The target is a protein-tyrosine phosphatase family protein from an unclassified Shimia, and the sequence shown may be one domain of it: MTQEFKIYPCAVSDGQLALSPAPGAARPLAEALEAISNWGAQHVVSLTEESEMMALGMQSLGDGLTRLGIHWIHVPIADFDIPNAAQTERWAVIEAQLLQALKAGERVLVHCRGGCGRSGMMVLKLMMAVGEAPEGALARLRAIRRCAVETDAQMSWATGGLIQTV
The binder is a nanobody of 115 residues, numbered sequentially along the chain rather than by an antibody scheme, and its starting sequence was: QVQLVESGGGLVQAGGSLRLSCAASGFTVSAENMYWYRQAPGKEREWVAAIGAFRGRTEYADSVKGRFTISRDNAKNTVYLQMNSLKPEDTAVYYCYVAGGDEYWGQGTQVTVSA

The predicted pose of the binder on its target:
Amino acid sequence: MTQEFKIYPCAVSDGQLALSPAPGAARPLAEALEAISNWGAQHVVSLTEESEMMALGMQSLGDGLTRLGIHWIHVPIADFDIPNAAQTERWAVIEAQLLQALKAGERVLVHCRGGCGRSGMMVLKLMMAVGEAPEGALARLRAIRRCAVETDAQMSWATGGLIQTV
Amino acid sequence: QVQLVESGGGLVQAGGSLRLSCAASGFTVSAENMYWYRQAPGKEREWVAAIGAFRGRTEYADSVKGRFTISRDNAKNTVYLQMNSLKPEDTAVYYCYVAGGDEYWGQGTQVTVSA
């Protein structure tokens, strides 16, 4: 039943931006934390809701990351959904910080449950925020993680409506 | 080992209905987000529908909303796609998909909708 924990990195700005499934969901959390640390993450953004994290046994993810000197940012978003208005405002501040980190050559990991919809949406938003054209950014992201960005709403939120789904 | 096996594809006239099945093994379908994708000739594979882990929230591509319904039978470890009011543009190979730590696709089942 256990699937591998994989980190799907792509070069963005001067750094690395990656997606993954939920750390600890497929493999023990300690193994996922080791993989994240070995990859050299400086920032981890968790998009899973607290109830998802409890169901997946990830309650100590934030404490584990902090012990490893990794900055943990928790932006819970419902599965298959987009950020609400308050979350969108909070993301603008987080986005500015992550862009500076990427420009400094740092490594940022964004995860949700599957490493597809929610994390794909937020990673695409970041790629566009550094100035990548929407269609090229999406194609590059999906070459790394085919399922990146699931719903039409997620696509519209990430791209500001610049990519239409057919 | 994770396996996904689609069935139920075929030839159907426009306006008709078809139900696809995805029999899963190596994991529990209710514990994962499950997806249907499709790929028409000469086009990229596109998302169609999803059913969420545990509570089973469903989501659909705009092109199929109101016509297609994703569901699951946990006792049979099987996911379904009920396709109603089929159009020629629904013609594609339909794939079942699950993304955990890695990506798993079924072999696909052909759906052909004639005018």

Enzymes of this family typically remove phosphate from tyrosine using a cysteine and an arginine in a signature loop, here Cys112 to Arg118. The starting nanobody was modelled against the surface beside that loop. Its CDR2 faced target residues Asp79, Phe80 and Asp81, with Arg57 of the binder in a salt bridge to Asp81. Its CDR1 reached Arg113, Asp79 and Glu150 of the target. Its CDR3 lay along the target's Gln3 and Tyr8 and the stretch from Arg145 to Cys147, where the binder's Glu103 formed a salt bridge with Arg145. The site was therefore mixed: acidic patches, arginines and an exposed aromatic ring.

Every structure and every verdict on binding below was computed; none was measured at the bench. In each round, substitutions were made in the current lead, the best design up to that point, and the result was compared with it.

### Round 1: A53E, F54W, A99I

Two of these substitutions fell in CDR2 and one in CDR3. Ala53 and Phe54 made only slight contact with the target's Arg113, while Ala99 lightly touched Gly114, Cys116, Arg145 and Cys147.

Bearing the A53E, F54W and A99I substitutions, the binder was predicted to bind the target more strongly, and it became the current lead. In the model, Glu53 formed a salt bridge with Arg113, Trp54 lay against Ser51, Glu52, Ala55 and Arg113, and Ile99 packed against Arg145 and Cys147 while its backbone hydrogen-bonded to Gln3. Contacts from the binder's Ala31 to Arg113, and from its Asn33 to Asp79 and Phe80, were lost. Opposite charge at 53 and larger side chains at 54 and 99 probably outweighed those losses, though the three shares cannot be separated.

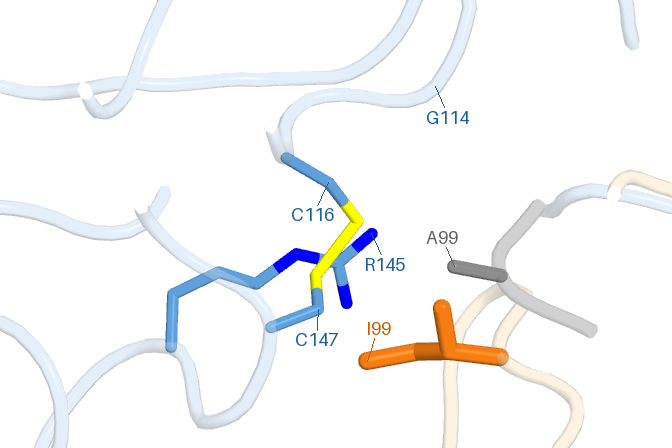
Close-up of A99I, with the old side chain in gray, the new one in orange and the target's Gly114, Cys116, Arg145 and Cys147 in blue. These views use one predicted model apiece and draw its polar contacts as dashes; the description keeps to bonds found in a majority of the models.

### Round 2: E53A, W54D, R57K

All three positions were in CDR2. Glu53 held its salt bridge to the target's Arg113, and Trp54 covered Ser51, Glu52, Ala55 and Arg113. The side chain of Arg57 hydrogen-bonded to the backbone of Asp79, packed against Phe80 and paired with Asp81.

Mutation: E53A, W54D and R57K; predicted binding: much weaker than the current lead, which stayed in place. The model offered no trustworthy placement for the new side chains. The set removed a negative charge facing Arg113 and a large aromatic surface, which may explain the drop. R57K kept its positive charge, and its own effect remained unknown.

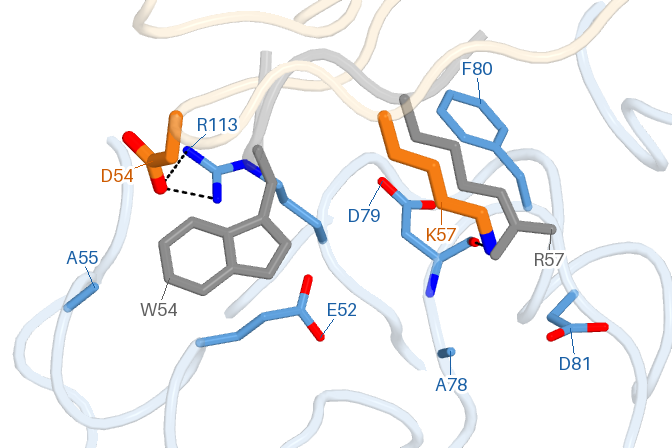
Close-up of R57K and W54D near the target's Glu52, Ala55, Ala78, Asp79, Phe80, Asp81 and Arg113.

### Round 3: E53A, W54F, G100Y

Here the two neighboring CDR2 positions changed together with one in CDR3. Glu53 and Trp54 had the contacts just described, and the backbone of Gly100 hydrogen-bonded to the target's Arg145.

Consequence of E53A, W54F and G100Y: strongly weakened binding, by prediction, and the lead was retained. None of the three new residues could be placed with confidence. The loss of charge at 53 is a plausible contributor, but a bulky tyrosine in place of glycine may have mattered as much.

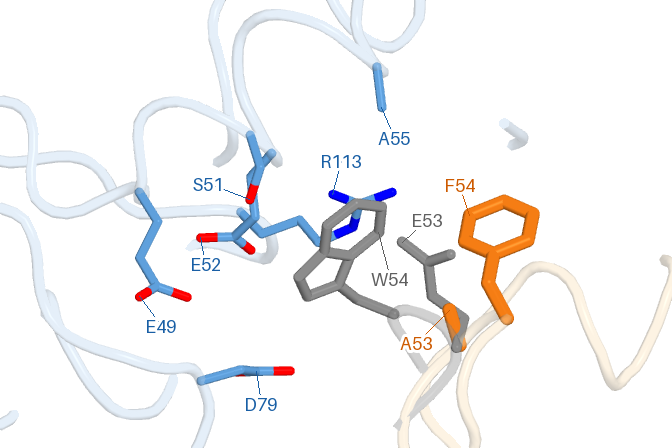
Close-up of W54F and E53A, laid onto the earlier design's pose, with the target's Glu49, Ser51, Glu52, Ala55, Asp79 and Arg113.

### Round 4: Y35M, W54G, E103D

This round touched all three CDRs. Tyr35 in CDR1 hydrogen-bonded to the target's Glu150 and packed against it, Trp54 covered its patch around Arg113, and Glu103 in CDR3 lay against Arg146.

Bearing the Y35M, W54G and E103D substitutions, the binder was predicted to bind the target far less strongly, so the lead did not change. The modelled interface was too uncertain to assign new contacts. Methionine cannot supply the tyrosine's hydroxyl and glycine has no side chain to cover the surface, so lost contacts are a likely cause, not traceable to any one position.

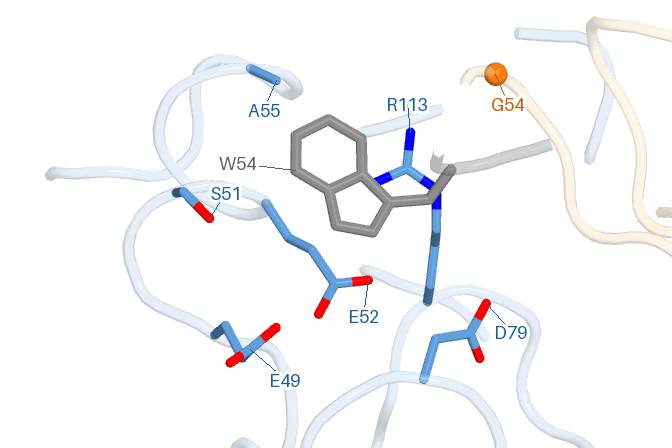
Close-up of W54G, laid onto the earlier design's pose, with the target's Glu49, Ser51, Glu52, Ala55, Asp79 and Arg113.

### Round 5: G100A

A single methyl group was added in CDR3, at the glycine whose backbone hydrogen-bonded to the target's Arg145.

Mutation: G100A; predicted binding: about the same as the current lead, which was kept. Ala100 showed no steady contact with the target. Elsewhere in the binder, Asn33 gained packing on Phe80 and a hydrogen bond to Glu150, and Trp47 moved from Glu150 to Val166, while Ile99 no longer packed against Arg145. These small gains and losses may simply have balanced.

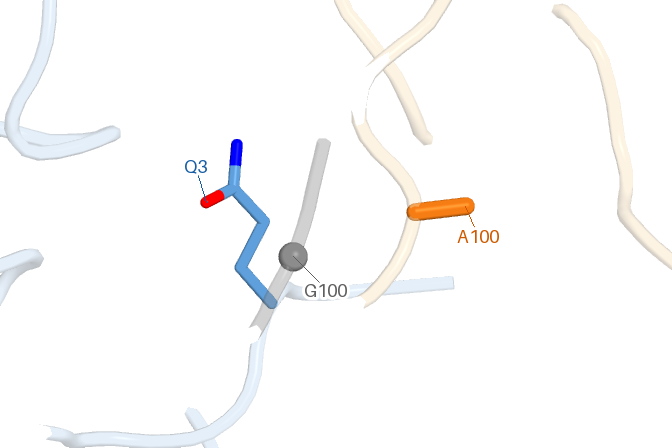
Close-up of G100A near the target's Gln3.

### Round 6: W54F, I99P

One aromatic residue replaced another in CDR2, and a proline entered CDR3. Trp54 covered Ser51, Glu52, Ala55 and Arg113 of the target; Ile99 packed against Arg145 and Cys147, with its backbone hydrogen-bonded to Gln3.

Consequence of W54F and I99P: much weaker binding, as predicted, and the lead stood. No new contacts could be read reliably. Proline has no backbone N–H to offer and restricts the chain, which may have disturbed the loop; whether W54F did harm as well is unresolved.

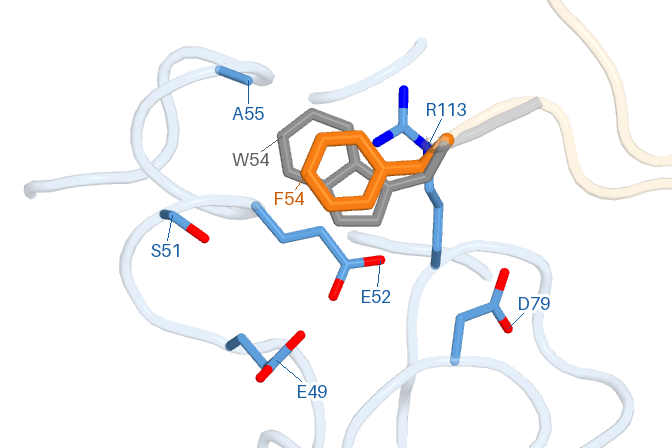
Close-up of W54F with the target's Glu49, Ser51, Glu52, Ala55, Asp79 and Arg113.

### Round 7: G52I, I99E

Gly52 in CDR2 only grazed the target's Phe80. Ile99 in CDR3 packed against Arg145 and Cys147.

Bearing the G52I and I99E substitutions, the binder was predicted to bind the target far less strongly, and the lead was left as it was. The position of both new side chains was uncertain. Glutamate might have been expected to suit nearby Arg145, yet any such benefit did not rescue the pair. Added bulk at 52 is one possible cause.

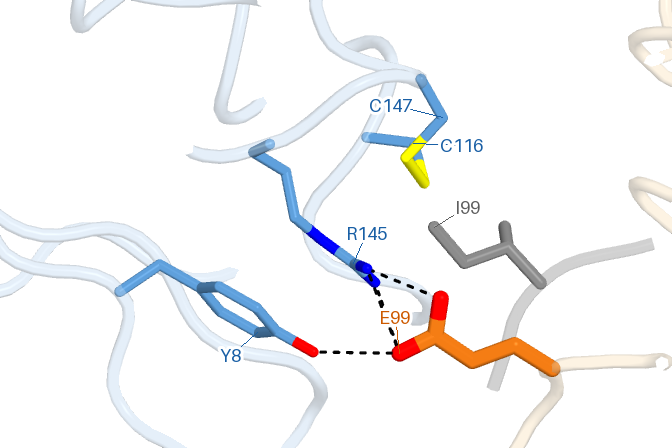
Close-up of I99E near the target's Tyr8, Cys116, Arg145 and Cys147.

### Round 8: E103D

This substitution, made alone, shortened an acidic CDR3 side chain by one carbon while keeping its charge. Glu103 had packed against the target's Arg146.

Mutation: E103D; predicted binding: far weaker than the current lead, which remained. The model gave no dependable contacts for Asp103. Since the charge was unchanged, the shorter reach toward the arginines is the likeliest explanation.

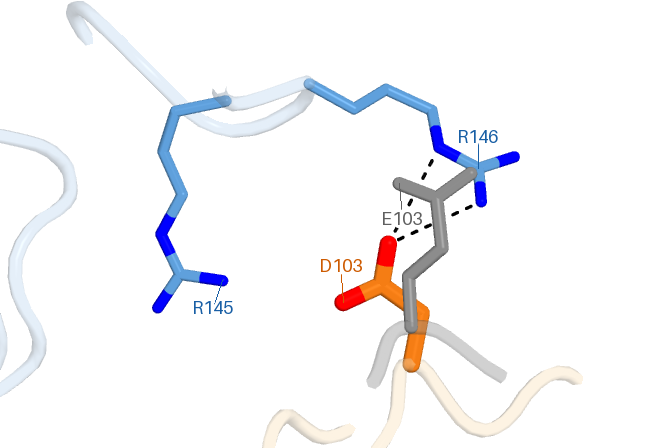
Close-up of E103D near the target's Arg145 and Arg146.

### Round 9: Y35A, R57L, G101R

The binder's Tyr35 engaged the target's Glu150. Arg57 bridged Asp79, Phe80 and Asp81, and the backbone of Gly101 in CDR3 hydrogen-bonded to Tyr8.

Consequence of Y35A, R57L and G101R: binding predicted to be greatly weakened, with no change of lead. The complex was not modelled confidently enough to show what replaced the old contacts. Leucine cannot pair with Asp81 and alanine cannot hydrogen-bond through its side chain, so lost polar contacts may have contributed, but the three effects are entangled.

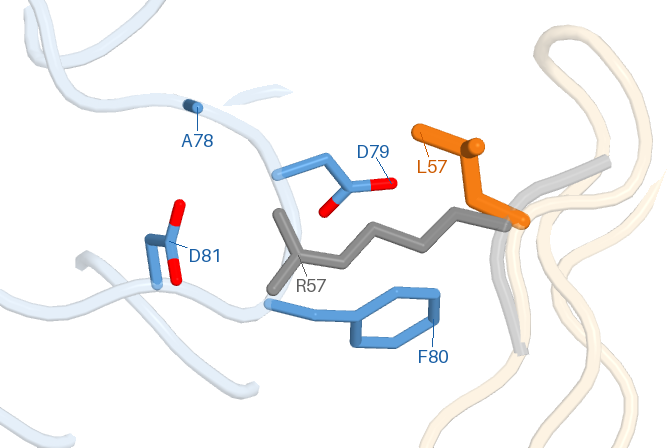
Close-up of R57L, laid onto the earlier design's pose, with the target's Ala78, Asp79, Phe80 and Asp81.

### Round 10: R57W

The same CDR2 arginine was now changed by itself, to a large aromatic residue. It had contacted Asp79, Phe80 and Asp81 of the target.

Bearing the R57W substitution, the binder was predicted to bind the target far less strongly, and the lead was carried on. Trp57 had no reliable position in the model. Tryptophan could in principle stack on Phe80, but it has no positive charge to pair with Asp81, which probably explains the loss.

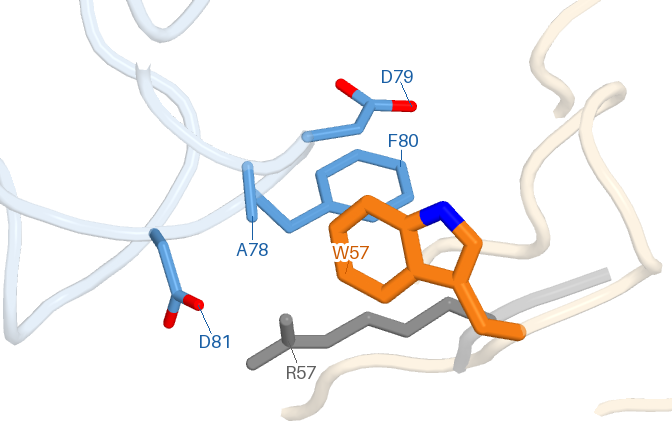
Close-up of R57W, laid onto the earlier design's pose, with the target's Ala78, Asp79, Phe80 and Asp81.

### Round 11: Y35W, I51F, G52S

Tyr35 hydrogen-bonded to the target's Glu150 and packed against it. Ile51 and Gly52, both in CDR2, made only passing contact with Phe80.

Mutation: Y35W, I51F and G52S; predicted binding: much weaker than the current lead, which was not displaced. New contacts could not be assigned with any assurance. All three replacements were larger than the residues they replaced, so crowding is a reasonable suspicion, though not one tied to a particular position.

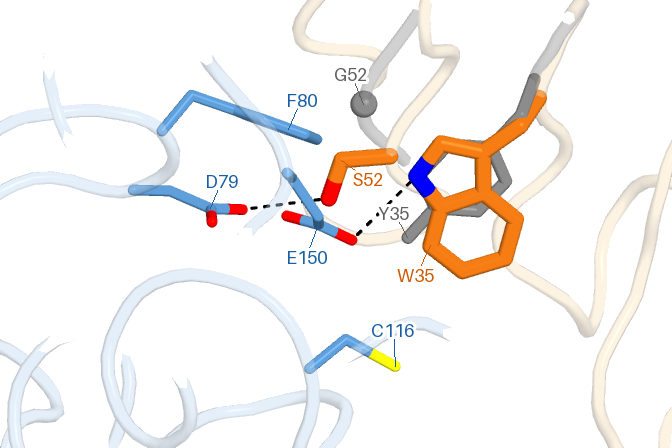
Close-up of Y35W and G52S near the target's Asp79, Phe80, Cys116 and Glu150.

### Round 12: G52R

Gly52 was then changed alone, to a long, positively charged residue. The glycine had only skimmed the target's Phe80.

Consequence of G52R: a large predicted weakening of binding, and the lead persisted. The model did not settle on a credible place for Arg52. Acidic residues lie nearby on the target, so charge alone would not have predicted this; the size of the side chain is the more likely problem.

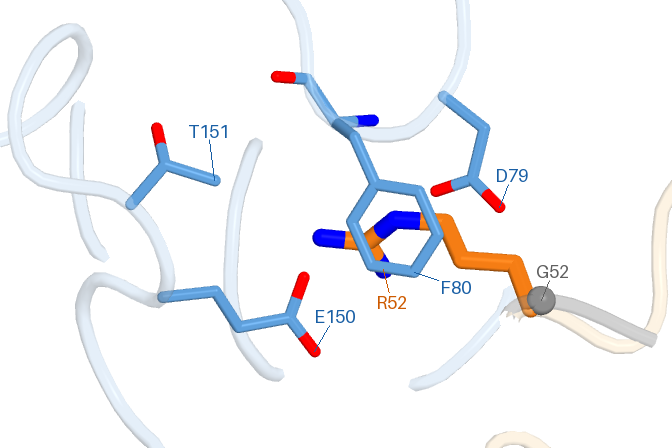
Close-up of G52R, laid onto the earlier design's pose, with the target's Asp79, Phe80, Glu150 and Thr151.

### Round 13: Y35L, G101M

Tyr35 contacted the target's Glu150, and the backbone of Gly101 hydrogen-bonded to Tyr8.

Bearing the Y35L and G101M substitutions, the binder was predicted to bind the target far less strongly, so the lead was unchanged. Neither new residue had a well-supported pose. Leucine lacks the hydroxyl that could hydrogen-bond to Glu150, which may account for part of the loss; the share due to methionine is unknown.

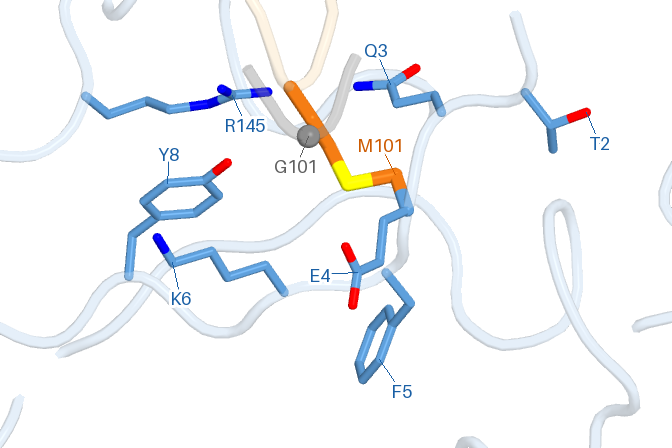
Close-up of G101M near the target's Thr2, Gln3, Glu4, Phe5, Lys6, Tyr8 and Arg145.

### Round 14: E32A

Glu32 in CDR1 hydrogen-bonded to the target's Thr2 and packed against it. This substitution, made alone, cut the side chain back to a methyl group.

Mutation: E32A; predicted binding: far weaker than the current lead, which held its place. The contacts of Ala32 could not be determined. Alanine can neither form the side chain's hydrogen bond nor cover the same surface, and that is the probable reason.

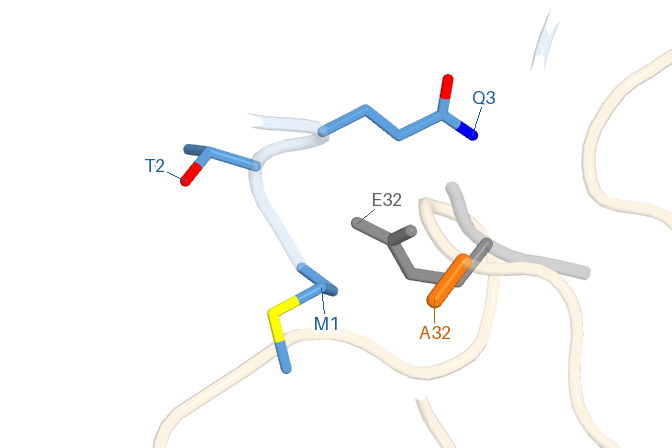
Close-up of E32A near the target's Met1, Thr2 and Gln3.

### Round 15: R57D, Y97G, I99L

Arg57 paired with the target's Asp81. In CDR3, Tyr97 lightly touched Arg146 and Cys147, and Ile99 packed against Arg145 and Cys147.

Consequence of R57D, Y97G and I99L: severely weakened binding, by prediction, leaving the lead as before. No firm contacts emerged for the new residues. R57D set a negative charge facing Asp81, where repulsion would be expected, although the loss of the ring at 97 may also have told. I99L was the mildest change, but it was not tested separately.

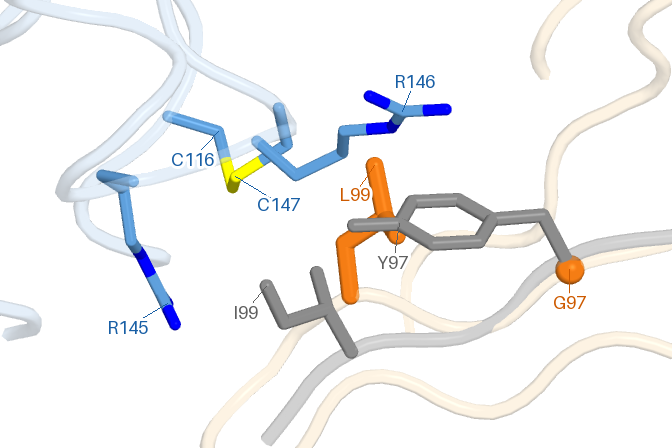
Close-up of I99L and Y97G, laid onto the earlier design's pose, with the target's Cys116, Arg145, Arg146 and Cys147.

### Round 16: G101N

Gly101, whose backbone hydrogen-bonded to the target's Tyr8, received a small polar side chain. No other residue was changed.

Bearing the G101N substitution, the binder was predicted to bind the target far more strongly, and it became the new lead. The side chain of Asn101 hydrogen-bonded to the backbone of the target's Glu4, and the binder's Glu46 gained packing on Val166. The likely reason is that asparagine is polar enough to make the new hydrogen bond, which glycine, without a side chain, could not.

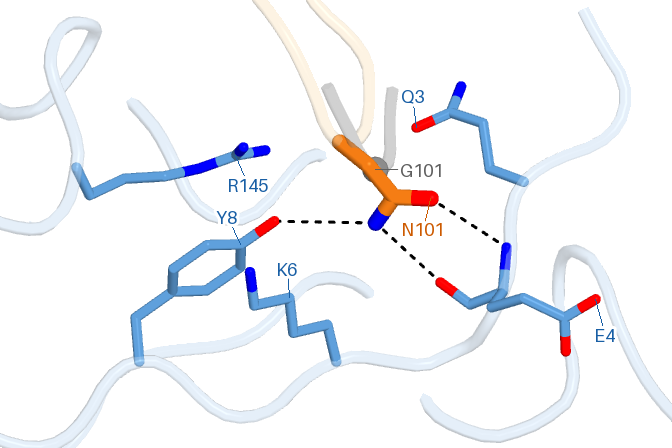
Close-up of G101N near the target's Gln3, Glu4, Lys6, Tyr8 and Arg145.

### Round 17: T58K, Y97F

Thr58 in CDR2 had no steady contact with the target. Tyr97 in CDR3 lightly touched Arg146 and Cys147, and its substitution removed only the hydroxyl.

Mutation: T58K and Y97F; predicted binding: stronger than the current lead, which this design replaced. Phe97 packed against Arg146, as did the binder's Trp105, while Lys58 still had no steady contact. The less polar ring may have settled better against Arg146, but the pair was never split, so a contribution from Lys58 cannot be excluded.

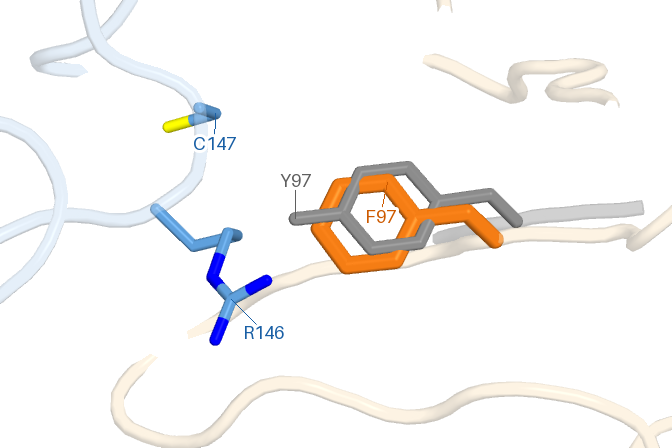
Close-up of Y97F near the target's Arg146 and Cys147.

The design from this round finished as the overall best, and its binding was predicted to be far stronger than that of the starting nanobody. It carried A53E, F54W, T58K, Y97F, A99I and G101N: QVQLVESGGGLVQAGGSLRLSCAASGFTVSAENMYWYRQAPGKEREWVAAIGEWRGRKEYADSVKGRFTISRDNAKNTVYLQMNSLKPEDTAVYYCFVIGNDEYWGQGTQVTVSA

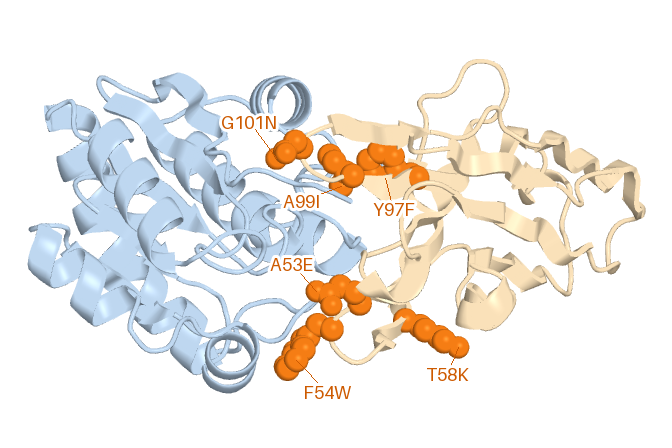
The whole final complex, with the target in pale blue, the binder in pale orange and the side chains that differ from the start as orange spheres.

### What this target wants from a binder

The predictions favor a binder that matches the target's charges closely. Arginine at 57 suits Asp81: tryptophan failed there alone, and lysine, leucine and aspartate failed in company, so positive charge by itself may not suffice. Glutamate at 103 suits Arg146, and the shorter aspartate failed alone. Glutamate at 53 faces Arg113, though its value was only ever tested alongside other changes. Glutamate at 32 also matters; in the final model it contacted the target's Met1, and its loss alone was costly.

Aromatic and greasy surfaces complete the interface. Tryptophan at 54, tyrosine at 35 and isoleucine at 99 appear in the best design, and every replacement tried there accompanied a large predicted loss, but always in combination. Phenylalanine at 97 is favored with the same caution, and the role of lysine at 58 is open.

The tip of CDR3 calls for small residues. Asparagine at 101 is the clearest single gain, whereas arginine and methionine there appeared only in failing combinations. Position 100 tolerated alanine; tyrosine failed in a group.

The predictions advise against bulk at 52, where arginine failed alone, and against removing or reversing the charge at 57. One question was left untested: the binder's Asp62 lies close to the target's Asp152, a pairing of like charges that no round varied.